Q: The target is an OmpA family protein from an unclassified Sphingomonas: MPGLLLPALIASALVTAAPAQEVQRHSTVYFTPDSVEVVPEAEPALDYVVQAMLAHPEMRARLSGHTDRVGTTDYNLGKSQRMAASVARYLSDHGILPARISTIAYGETRPAVATADGARNPLNRRVEIELIGG

The starting binder is a nanobody, numbered sequentially along its chain: QVQLQESGGGLVEAGGSLRLSCLGSGLGVTWLVRGWFRQAPGKEREFVASIFMDDGETNYADSVKGRFTISRDNAKNTVYLQMSSLKPEDTAVYYCAGLTKRLIPVWGQGTQVTVSS

Structure prediction before any mutation:
């Protein structure tokens, strides 16, 4: 006989009310040095953002693109814009209206980790996502 | 699953020393970089130090260079922050963090460091 008290335990768990959920408002997705495309491993974090925004229709997403210091300042500004656009495209492809998504590109000028000029750093190659409102 | 856990925080007098430890857990995880961040009351979280897990290259915030040393023990899946010449301005919650080679970020829950004058 499968566990004598498991049915009672299962019934108790099914009746337990969970407290109100808090939405995580800050997420970061990271990028390889040679691509501006969202890696598959970032998709669970982005799916969480999508679900939070679908559940809270007044919520907006602010996306900030960042690079490390490999390459010129002008090149990295453009790269960070494309990185943020890739995240924005993921959100819109999953049902978030473009009017709810804003992007800004910082290139190498807002590092998470201060480095020497020309230094690669995977912690700097990122898009930060801030959920606002809702 | 993959977790990071800080230890070693506490109260210390200015000029003193403290060592923080960051134990990683989770089978099959390969780390790209691990490090430390801190957040003082009323301030944004800021970078302190990082170490690349393959070659041991380090980076430090200017405010801690020469006083703090990051190191690793890959066999124990542990990263350390040796803090010396502590100042009241170093008072903060210290978070360990890491980025896996699959680009998954992991954060610890934080440990309080308080430097008294």
């Amino acid at each position: 006989m499968p566990g004598l008290l498991l049915p009672a335990l299962i019934a108790s768990a099914l009746v337990t009310a969970a407290p109100a959920q808090e939405v995580q408002r800050h997420s970061t997705v990271y990028f390889t040095p040679d691509s501006v495309e969202v890696v598959p491993e970032a998709e669970p974090a982005l799916d969480y953002v999508v679900q939070a925004m679908l559940a809270h229709p007044e919520m907006r997403a602010r996306l900030s693109g960042h690079t490390d210091r490999v390459g010129t300042t002008d090149y990295n500004l453009g790269k960070s814009q494309r990185m943020a656009a890739s995240v924005a495209r993921y959100l819109s492809d999953h049902g978030i209206l473009p009017a709810r998504i804003s992007t800004i590109a910082y290139g190498e000028t807002r590092p998470a980790v201060a480095t020497a000029d020309g230094a690669r750093n995977p912690l700097n190659r990122r898009v930060e996502i801030e959920l606002i409102g809702g | 699953q993959v977790q990071l856990q800080e230890s070693g925080g506490g109260l210390v007098e200015a000029g003193g020393s403290l060592r923080l430890s960051c134990l990683g857990s989770g089978l099959g995880v390969t780390w790209l970089v691990r490090g430390w961040f801190r957040q003082a009351p009323g301030k944004e979280r800021e970078f302190v130090a990082s170490i690349f897990m393959d070659d041991g290259e380090t980076n430090y915030a200017d405010s801690v260079k020469g006083r703090f040393t990051i190191s690793r023990d890959n066999a124990k899946n542990t990263v350390y922050l040796q803090m010396s010449s502590l100042k009241p301005e170093d008072t903060a919650v210290y978070y360990c963090a890491g980025l896996t080679k699959r680009l998954i970020p992991v954060w610890g829950q934080g440990t309080q460091v308080t430097v008294s004058s």

A: All structures and binding effects discussed here are computed predictions, untested by experiment.

Q: The first round changes the binder's tryptophan 31 to phenylalanine and leucine 32 to glutamine. How does this fare against the start?

A: It is predicted to fare better and becomes the reference, the design on which further substitutions are made. Both positions lie in CDR1. Position 31 has no steady target contact before or after, and Gln32 rests against the target's Pro122 as leucine does, so the contacts do not explain the gain.

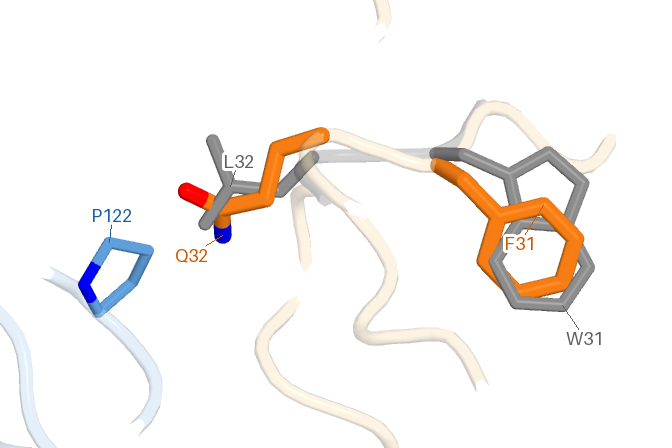
Tryptophan 31 to phenylalanine and leucine 32 to glutamine, with old side chains gray, new ones orange and the target's Pro122 blue. These views use one predicted model apiece and draw its polar contacts as dashes; the description keeps to bonds found in a majority of the models.

Q: Does changing glutamine 32 back to leucine, with phenylalanine 52 to tyrosine, gain binding?

A: No, it is predicted to lose a great deal, and the reference stays. There, Gln32 and CDR2's Phe52 both touch the target's Pro122, whereas the variant cannot be placed reliably on the target. Since the starting design accommodates Leu32, suspicion falls on tyrosine's added hydroxyl, though it is not tested alone.

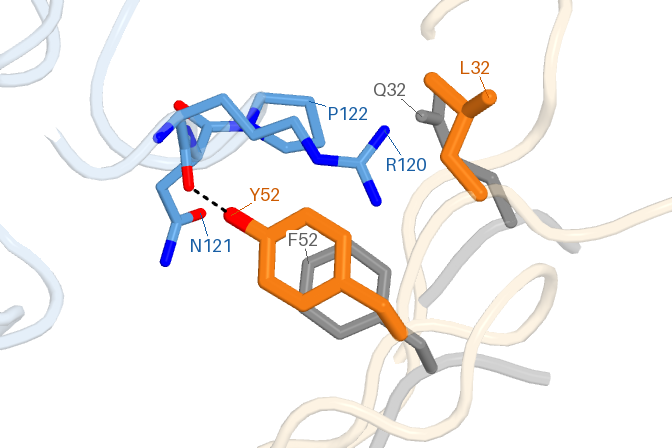
Glutamine 32 to leucine and phenylalanine 52 to tyrosine, with the target's Arg120, Asn121 and Pro122.

Q: Which way do serine 50 to threonine and leucine 103 to phenylalanine shift affinity?

A: Upward, by prediction, and both enter the reference. In CDR2, Ser50 only grazes the target's Val113, while threonine, with its extra methyl group, settles against it. In CDR3, Phe103 keeps leucine's contacts with the target's Tyr30, Phe31 and Thr32 but loses Val39. The binder's framework Phe47 also gains the target's Ala114. Closer nonpolar packing on that target loop may explain the gain, but neither substitution is isolated.

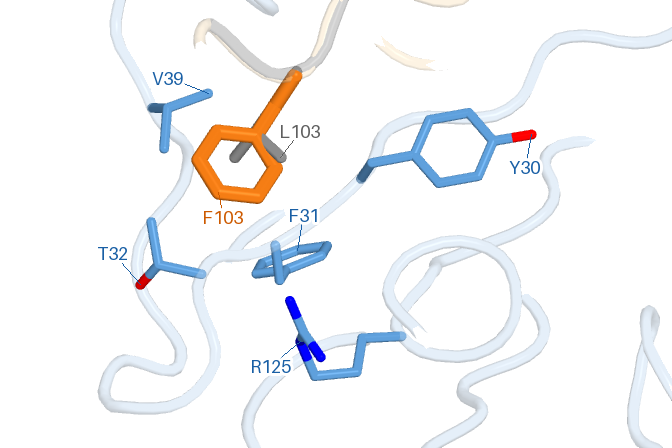
Leucine 103 to phenylalanine, with the target's Tyr30, Phe31, Thr32 and Val39.

Q: How does threonine 50 to alanine, with asparagine 59 to serine, compare with the reference?

A: It fares far worse in the prediction and is dropped. Both original CDR2 residues lie against the target's Val113, and with shorter side chains no dependable complex emerges. They may leave that valine poorly covered.

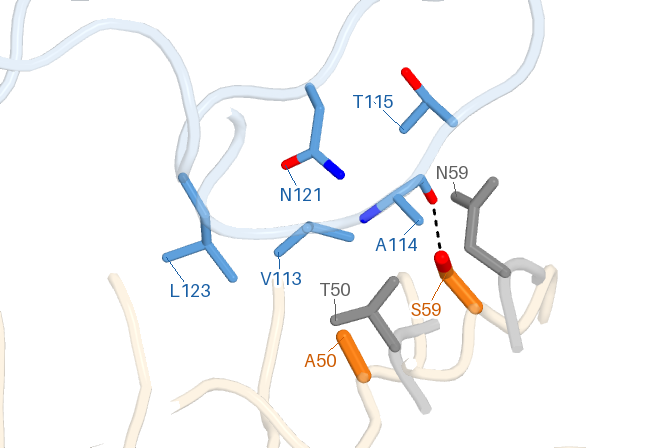
Threonine 50 to alanine and asparagine 59 to serine, with the target's Val113, Ala114, Thr115 and Asn121.

Q: Should phenylalanine 52 to tyrosine, with isoleucine 104 to leucine, count as a gain in binding?

A: No, a large loss is predicted, so neither is kept. Tyr52 retains phenylalanine's contacts with the target's Arg120, Asn121 and Pro122 and adds hydrogen bonds to the backbone of Arg120 and Asn121. In CDR3, Leu104 loses isoleucine's contact with the target's Glu41. Both Tyr52 variants do badly, which suggests that the new bonds may not repay the cost of taking a hydroxyl out of water.

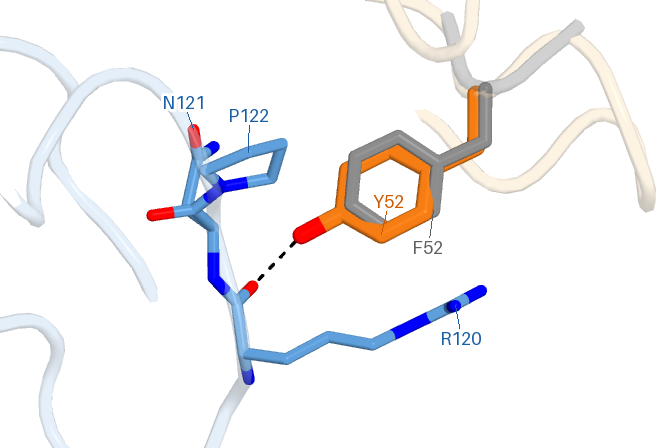
Phenylalanine 52 to tyrosine, with the target's Arg120, Asn121 and Pro122.

Q: Where does affinity move with asparagine 59 to glutamine and proline 105 to threonine?

A: In neither direction; predicted affinity is about unchanged, and the reference stands. Gln59 trades contact with the target's Val113 for hydrogen bonds to its Asn121 and Arg120 backbone, while CDR3's Thr105 meets the target's Tyr30 as proline does. The binder's Thr50 gains a hydrogen bond to Asn121, and its Asp54 and Glu57 form salt bridges with Arg120. However, CDR3 loses the Arg102 salt bridge and Ile104 contact with the target's Glu41, and the Phe103 contact with the target's Phe31. Gains and losses plausibly cancel.

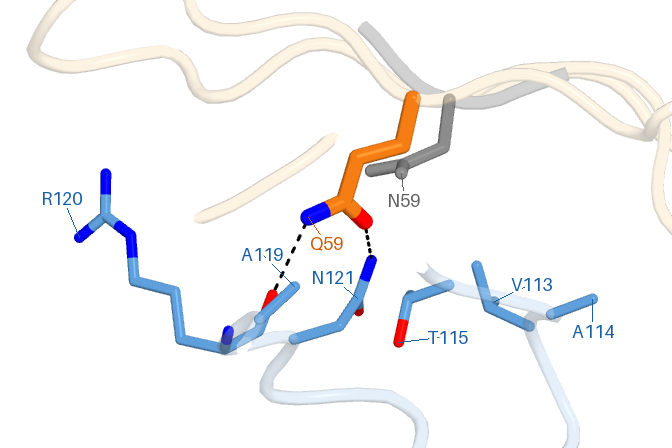
Asparagine 59 to glutamine, with the target's Val113, Arg120 and Asn121.

Q: How do glutamine 32 to phenylalanine and phenylalanine 52 to glutamine fare?

A: Worse, as modelled, and they are set aside. Phe32 still touches the target's Pro122. Gln52 hydrogen-bonds to the target's Arg120 but gives up the ring's packing along that loop. The binder's Leu99 also loses the target's Leu123, and the Arg102 salt bridge and Ile104 contact with the target's Glu41 disappear. The polar bonds seem too little compensation.

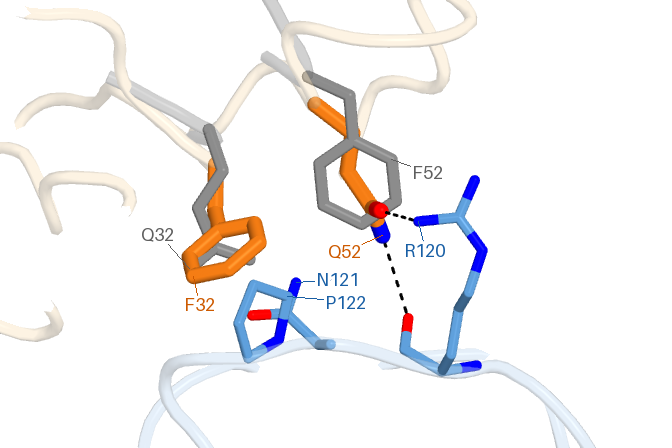
Glutamine 32 to phenylalanine and phenylalanine 52 to glutamine, with the target's Arg120, Asn121 and Pro122.

Q: Is arginine 102 to lysine, with phenylalanine 103 to methionine, a gain-of-binding variant?

A: No, the predicted effect is neutral, and the reference is unchanged. Lys102 touches the target's Glu41 without arginine's salt bridge. Flexible Met103 keeps the target's Tyr30, Phe31 and Thr32 and also reaches Val39, so this patch appears to accept different hydrophobic shapes.

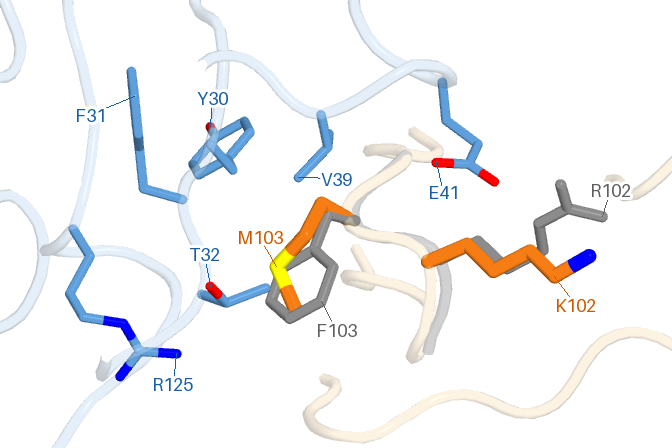
Arginine 102 to lysine and phenylalanine 103 to methionine, with the target's Tyr30, Phe31, Thr32, Val39 and Glu41.

Q: In which direction do threonine 50 to phenylalanine and arginine 102 to tyrosine move affinity?

A: Sharply downward, by prediction, so both are discarded. In the reference, Thr50 sits against the target's Val113 and Arg102 pairs with its Glu41; the variant has no trustworthy binding arrangement. A ring may be too bulky at position 50, and tyrosine lacks the charge for a salt bridge.

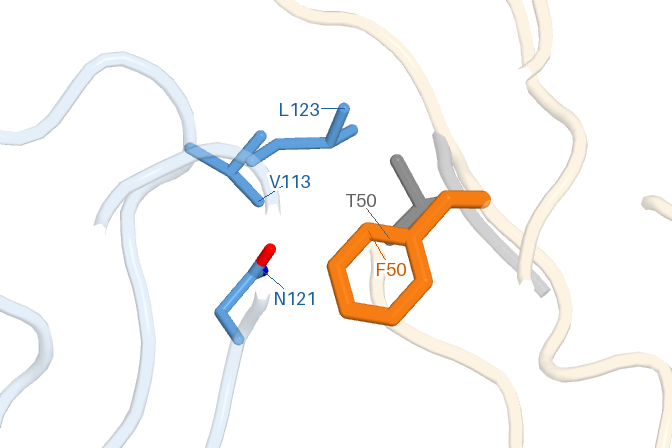
Threonine 50 to phenylalanine, with the target's Val113, Asn121 and Leu123.

Q: How does asparagine 59 to leucine, with phenylalanine 103 to proline, compare?

A: It is predicted to fare far worse and is not kept. Asn59 normally meets the target's Val113, and Phe103 the patch around its Tyr30, but no reliable complex results here. Proline may bend CDR3 unfavorably and cover less of that patch, although Leu59 could contribute too.

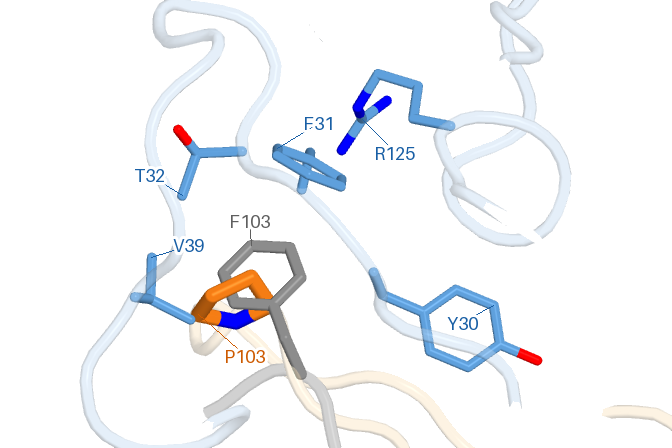
Phenylalanine 103 to proline, with the target's Tyr30, Phe31, Thr32 and Val39.

Q: Do valine 33 to alanine and arginine 102 to tyrosine gain binding?

A: No, computed binding falls steeply, and the reference holds. The variant's placement is too uncertain to read contacts from. Alanine trims the CDR1 side chain that meets the target's Leu123, and tyrosine removes the charge facing its Glu41; either could matter.

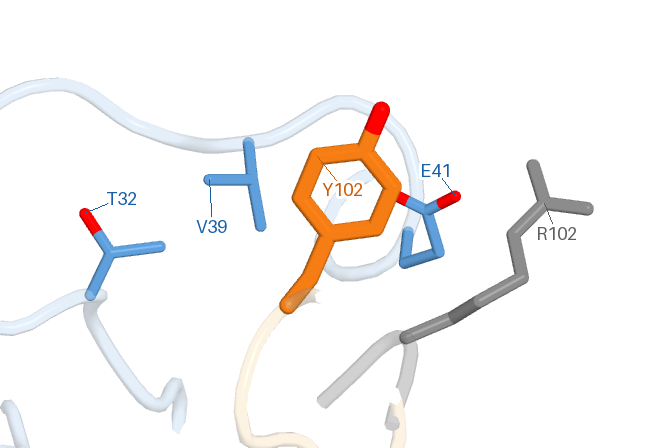
Arginine 102 to tyrosine, with the target's Thr32, Val39 and Glu41.

Q: Which way does affinity go with valine 33 to glycine and proline 105 to glutamate?

A: It is expected to drop a long way, so neither carries forward. Val33 and Pro105 rest on the target's Leu123 and Tyr30 respectively, and without them no convincing fit is found. Both rounds that shrink Val33 end this way, hinting that its nonpolar bulk matters, though each includes another substitution.

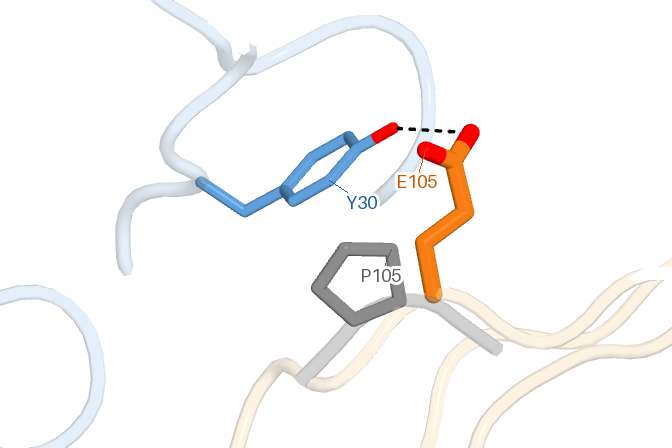
Proline 105 to glutamate, with the target's Tyr30.

Q: How do leucine 99 to arginine and arginine 102 to tyrosine fare?

A: Far worse by prediction, leaving the reference in place. CDR3's Leu99 nestles among the target's Tyr30, Pro122 and Leu123, probably a poor setting for a charge, and the variant yields no dependable complex. Yet every Tyr102 variant does this badly, so Arg99 cannot be singled out.

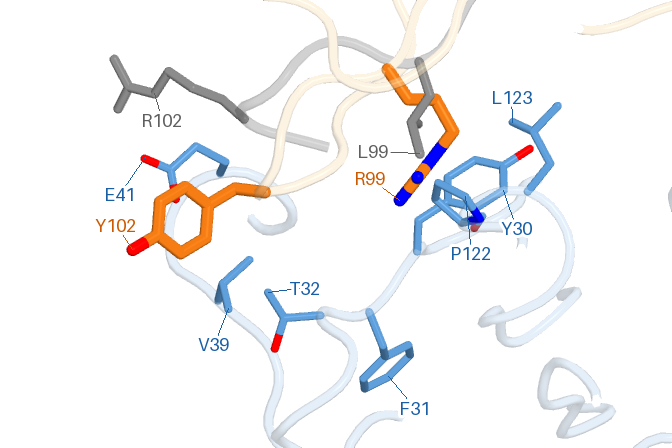
Leucine 99 to arginine and arginine 102 to tyrosine, with the target's Tyr30, Glu41, Pro122 and Leu123.

Q: Should phenylalanine 52 to leucine, with phenylalanine 103 to leucine, count as a gain in binding?

A: Yes, a large gain is predicted, and this becomes the reference. Leu52 lies against the target's Arg120, giving up Asn121 and Pro122. Leu103 keeps the target's Tyr30 and Phe31 and exchanges Thr32 for Val39. Elsewhere, the binder's framework Phe37 reaches the target's Leu123, Thr50 hydrogen-bonds to the target's Asn121, and Asp54 forms a salt bridge with Arg120. A smaller hydrophobic residue at 52 may let the binder seat better, though the two substitutions are not separated.

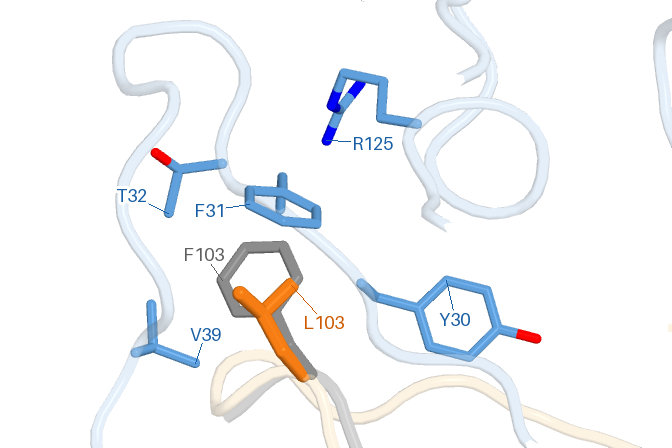
Phenylalanine 103 to leucine, with the target's Tyr30, Phe31, Thr32 and Val39.

Q: Where do isoleucine 104 to phenylalanine and proline 105 to glutamate send affinity?

A: Downward in the prediction, and both are dropped. Phe104 still touches the target's Glu41, while Glu105 stays against its Tyr30 and adds a hydrogen bond to it. These contacts do not explain the loss; proline's rigidity may help shape CDR3.

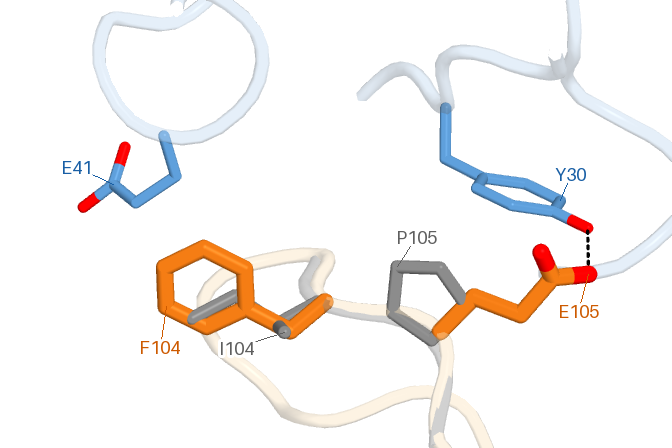
Isoleucine 104 to phenylalanine and proline 105 to glutamate, with the target's Tyr30 and Glu41.

Q: How does leucine 52 to glycine, with proline 105 to glutamate, compare with the reference?

A: It is modelled as worse and is not adopted. Glu105 again touches and hydrogen-bonds to the target's Tyr30. Gly52 loses leucine's contact with the target's Arg120, and the binder's Asp54 and Asp55 lose their salt bridges to that arginine. Phe37 also parts from the target's Leu123. Leucine may help hold Arg120 near the aspartates, but every Glu105 variant also loses ground.

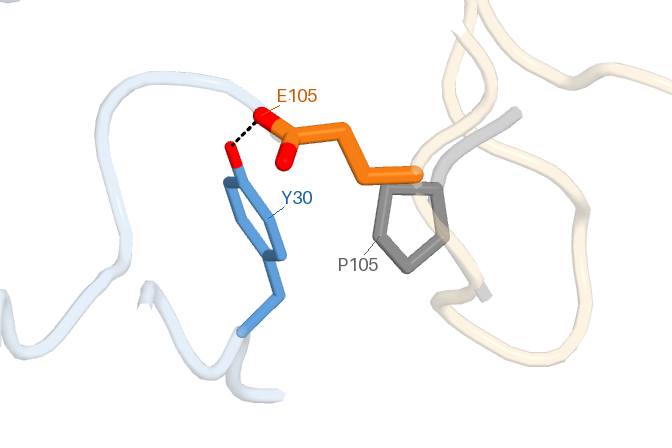
Proline 105 to glutamate, with the target's Tyr30.

Q: Is aspartate 54 to threonine, with leucine 99 to arginine, a gain-of-binding variant?

A: No, it is predicted to lose heavily, and the reference stays. No reliable bound arrangement emerges. Thr54 cannot replace the salt bridge to the target's Arg120, and Arg99 again brings charge to where leucine meets the target's Tyr30, Pro122 and Leu123. Both are plausible causes.

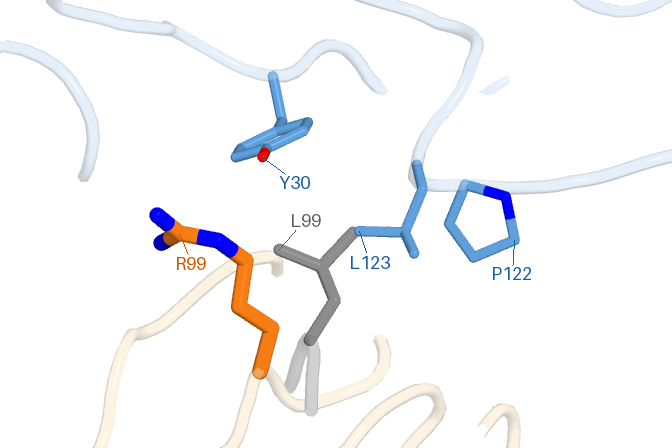
Leucine 99 to arginine, with the target's Tyr30, Pro122 and Leu123.

Q: Which design is best overall?

A: The one from round fourteen, predicted to bind far better than the start, with a confidently modelled interface. It carries tryptophan 31 to phenylalanine, leucine 32 to glutamine, serine 50 to threonine and phenylalanine 52 to leucine, with position 103 back at leucine.

Its sequence is: QVQLQESGGGLVEAGGSLRLSCLGSGLGVTFQVRGWFRQAPGKEREFVATILMDDGETNYADSVKGRFTISRDNAKNTVYLQMSSLKPEDTAVYYCAGLTKRLIPVWGQGTQVTVSS

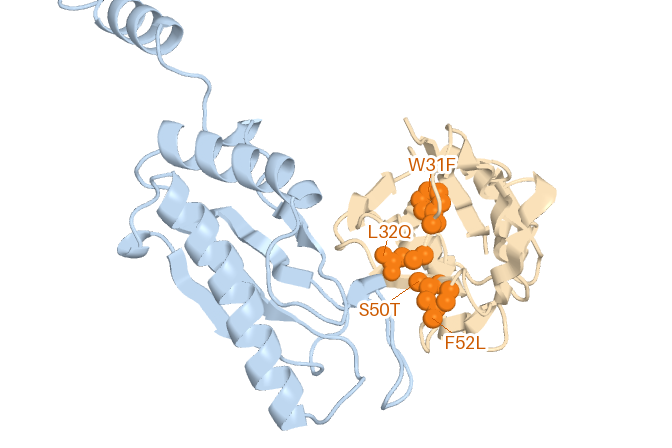
The final complex, with the target pale blue, the binder pale orange and side chains that differ from the start as orange spheres.

Q: What does this target want from a binder?

A: The predictions favor hydrophobic packing supported by salt bridges. The binder's Val33, Phe37 and Leu99 cover the target loop bearing Pro122 and Leu123, with Gln32 alongside, while its Leu99, Leu103 and Pro105 gather around the target's Tyr30. Position 103 also accommodates phenylalanine or methionine. The binder's Phe47 and compact Thr50 suit the target's Val113. The target's Arg120 is best matched by leucine at 52 with aspartates at 54 and 55, and its Glu41 by arginine at 102 and isoleucine at 104.

Because substitutions come in pairs, individual preferences remain inferences. The predictions disfavor variants with tyrosine at 52 or 102, glutamine or glycine at 52, arginine at 99, proline at 103, glutamate at 105, a smaller residue at 33, or alanine or phenylalanine at 50. They favor preserving fit and charge pairing over simply adding hydrogen bonds.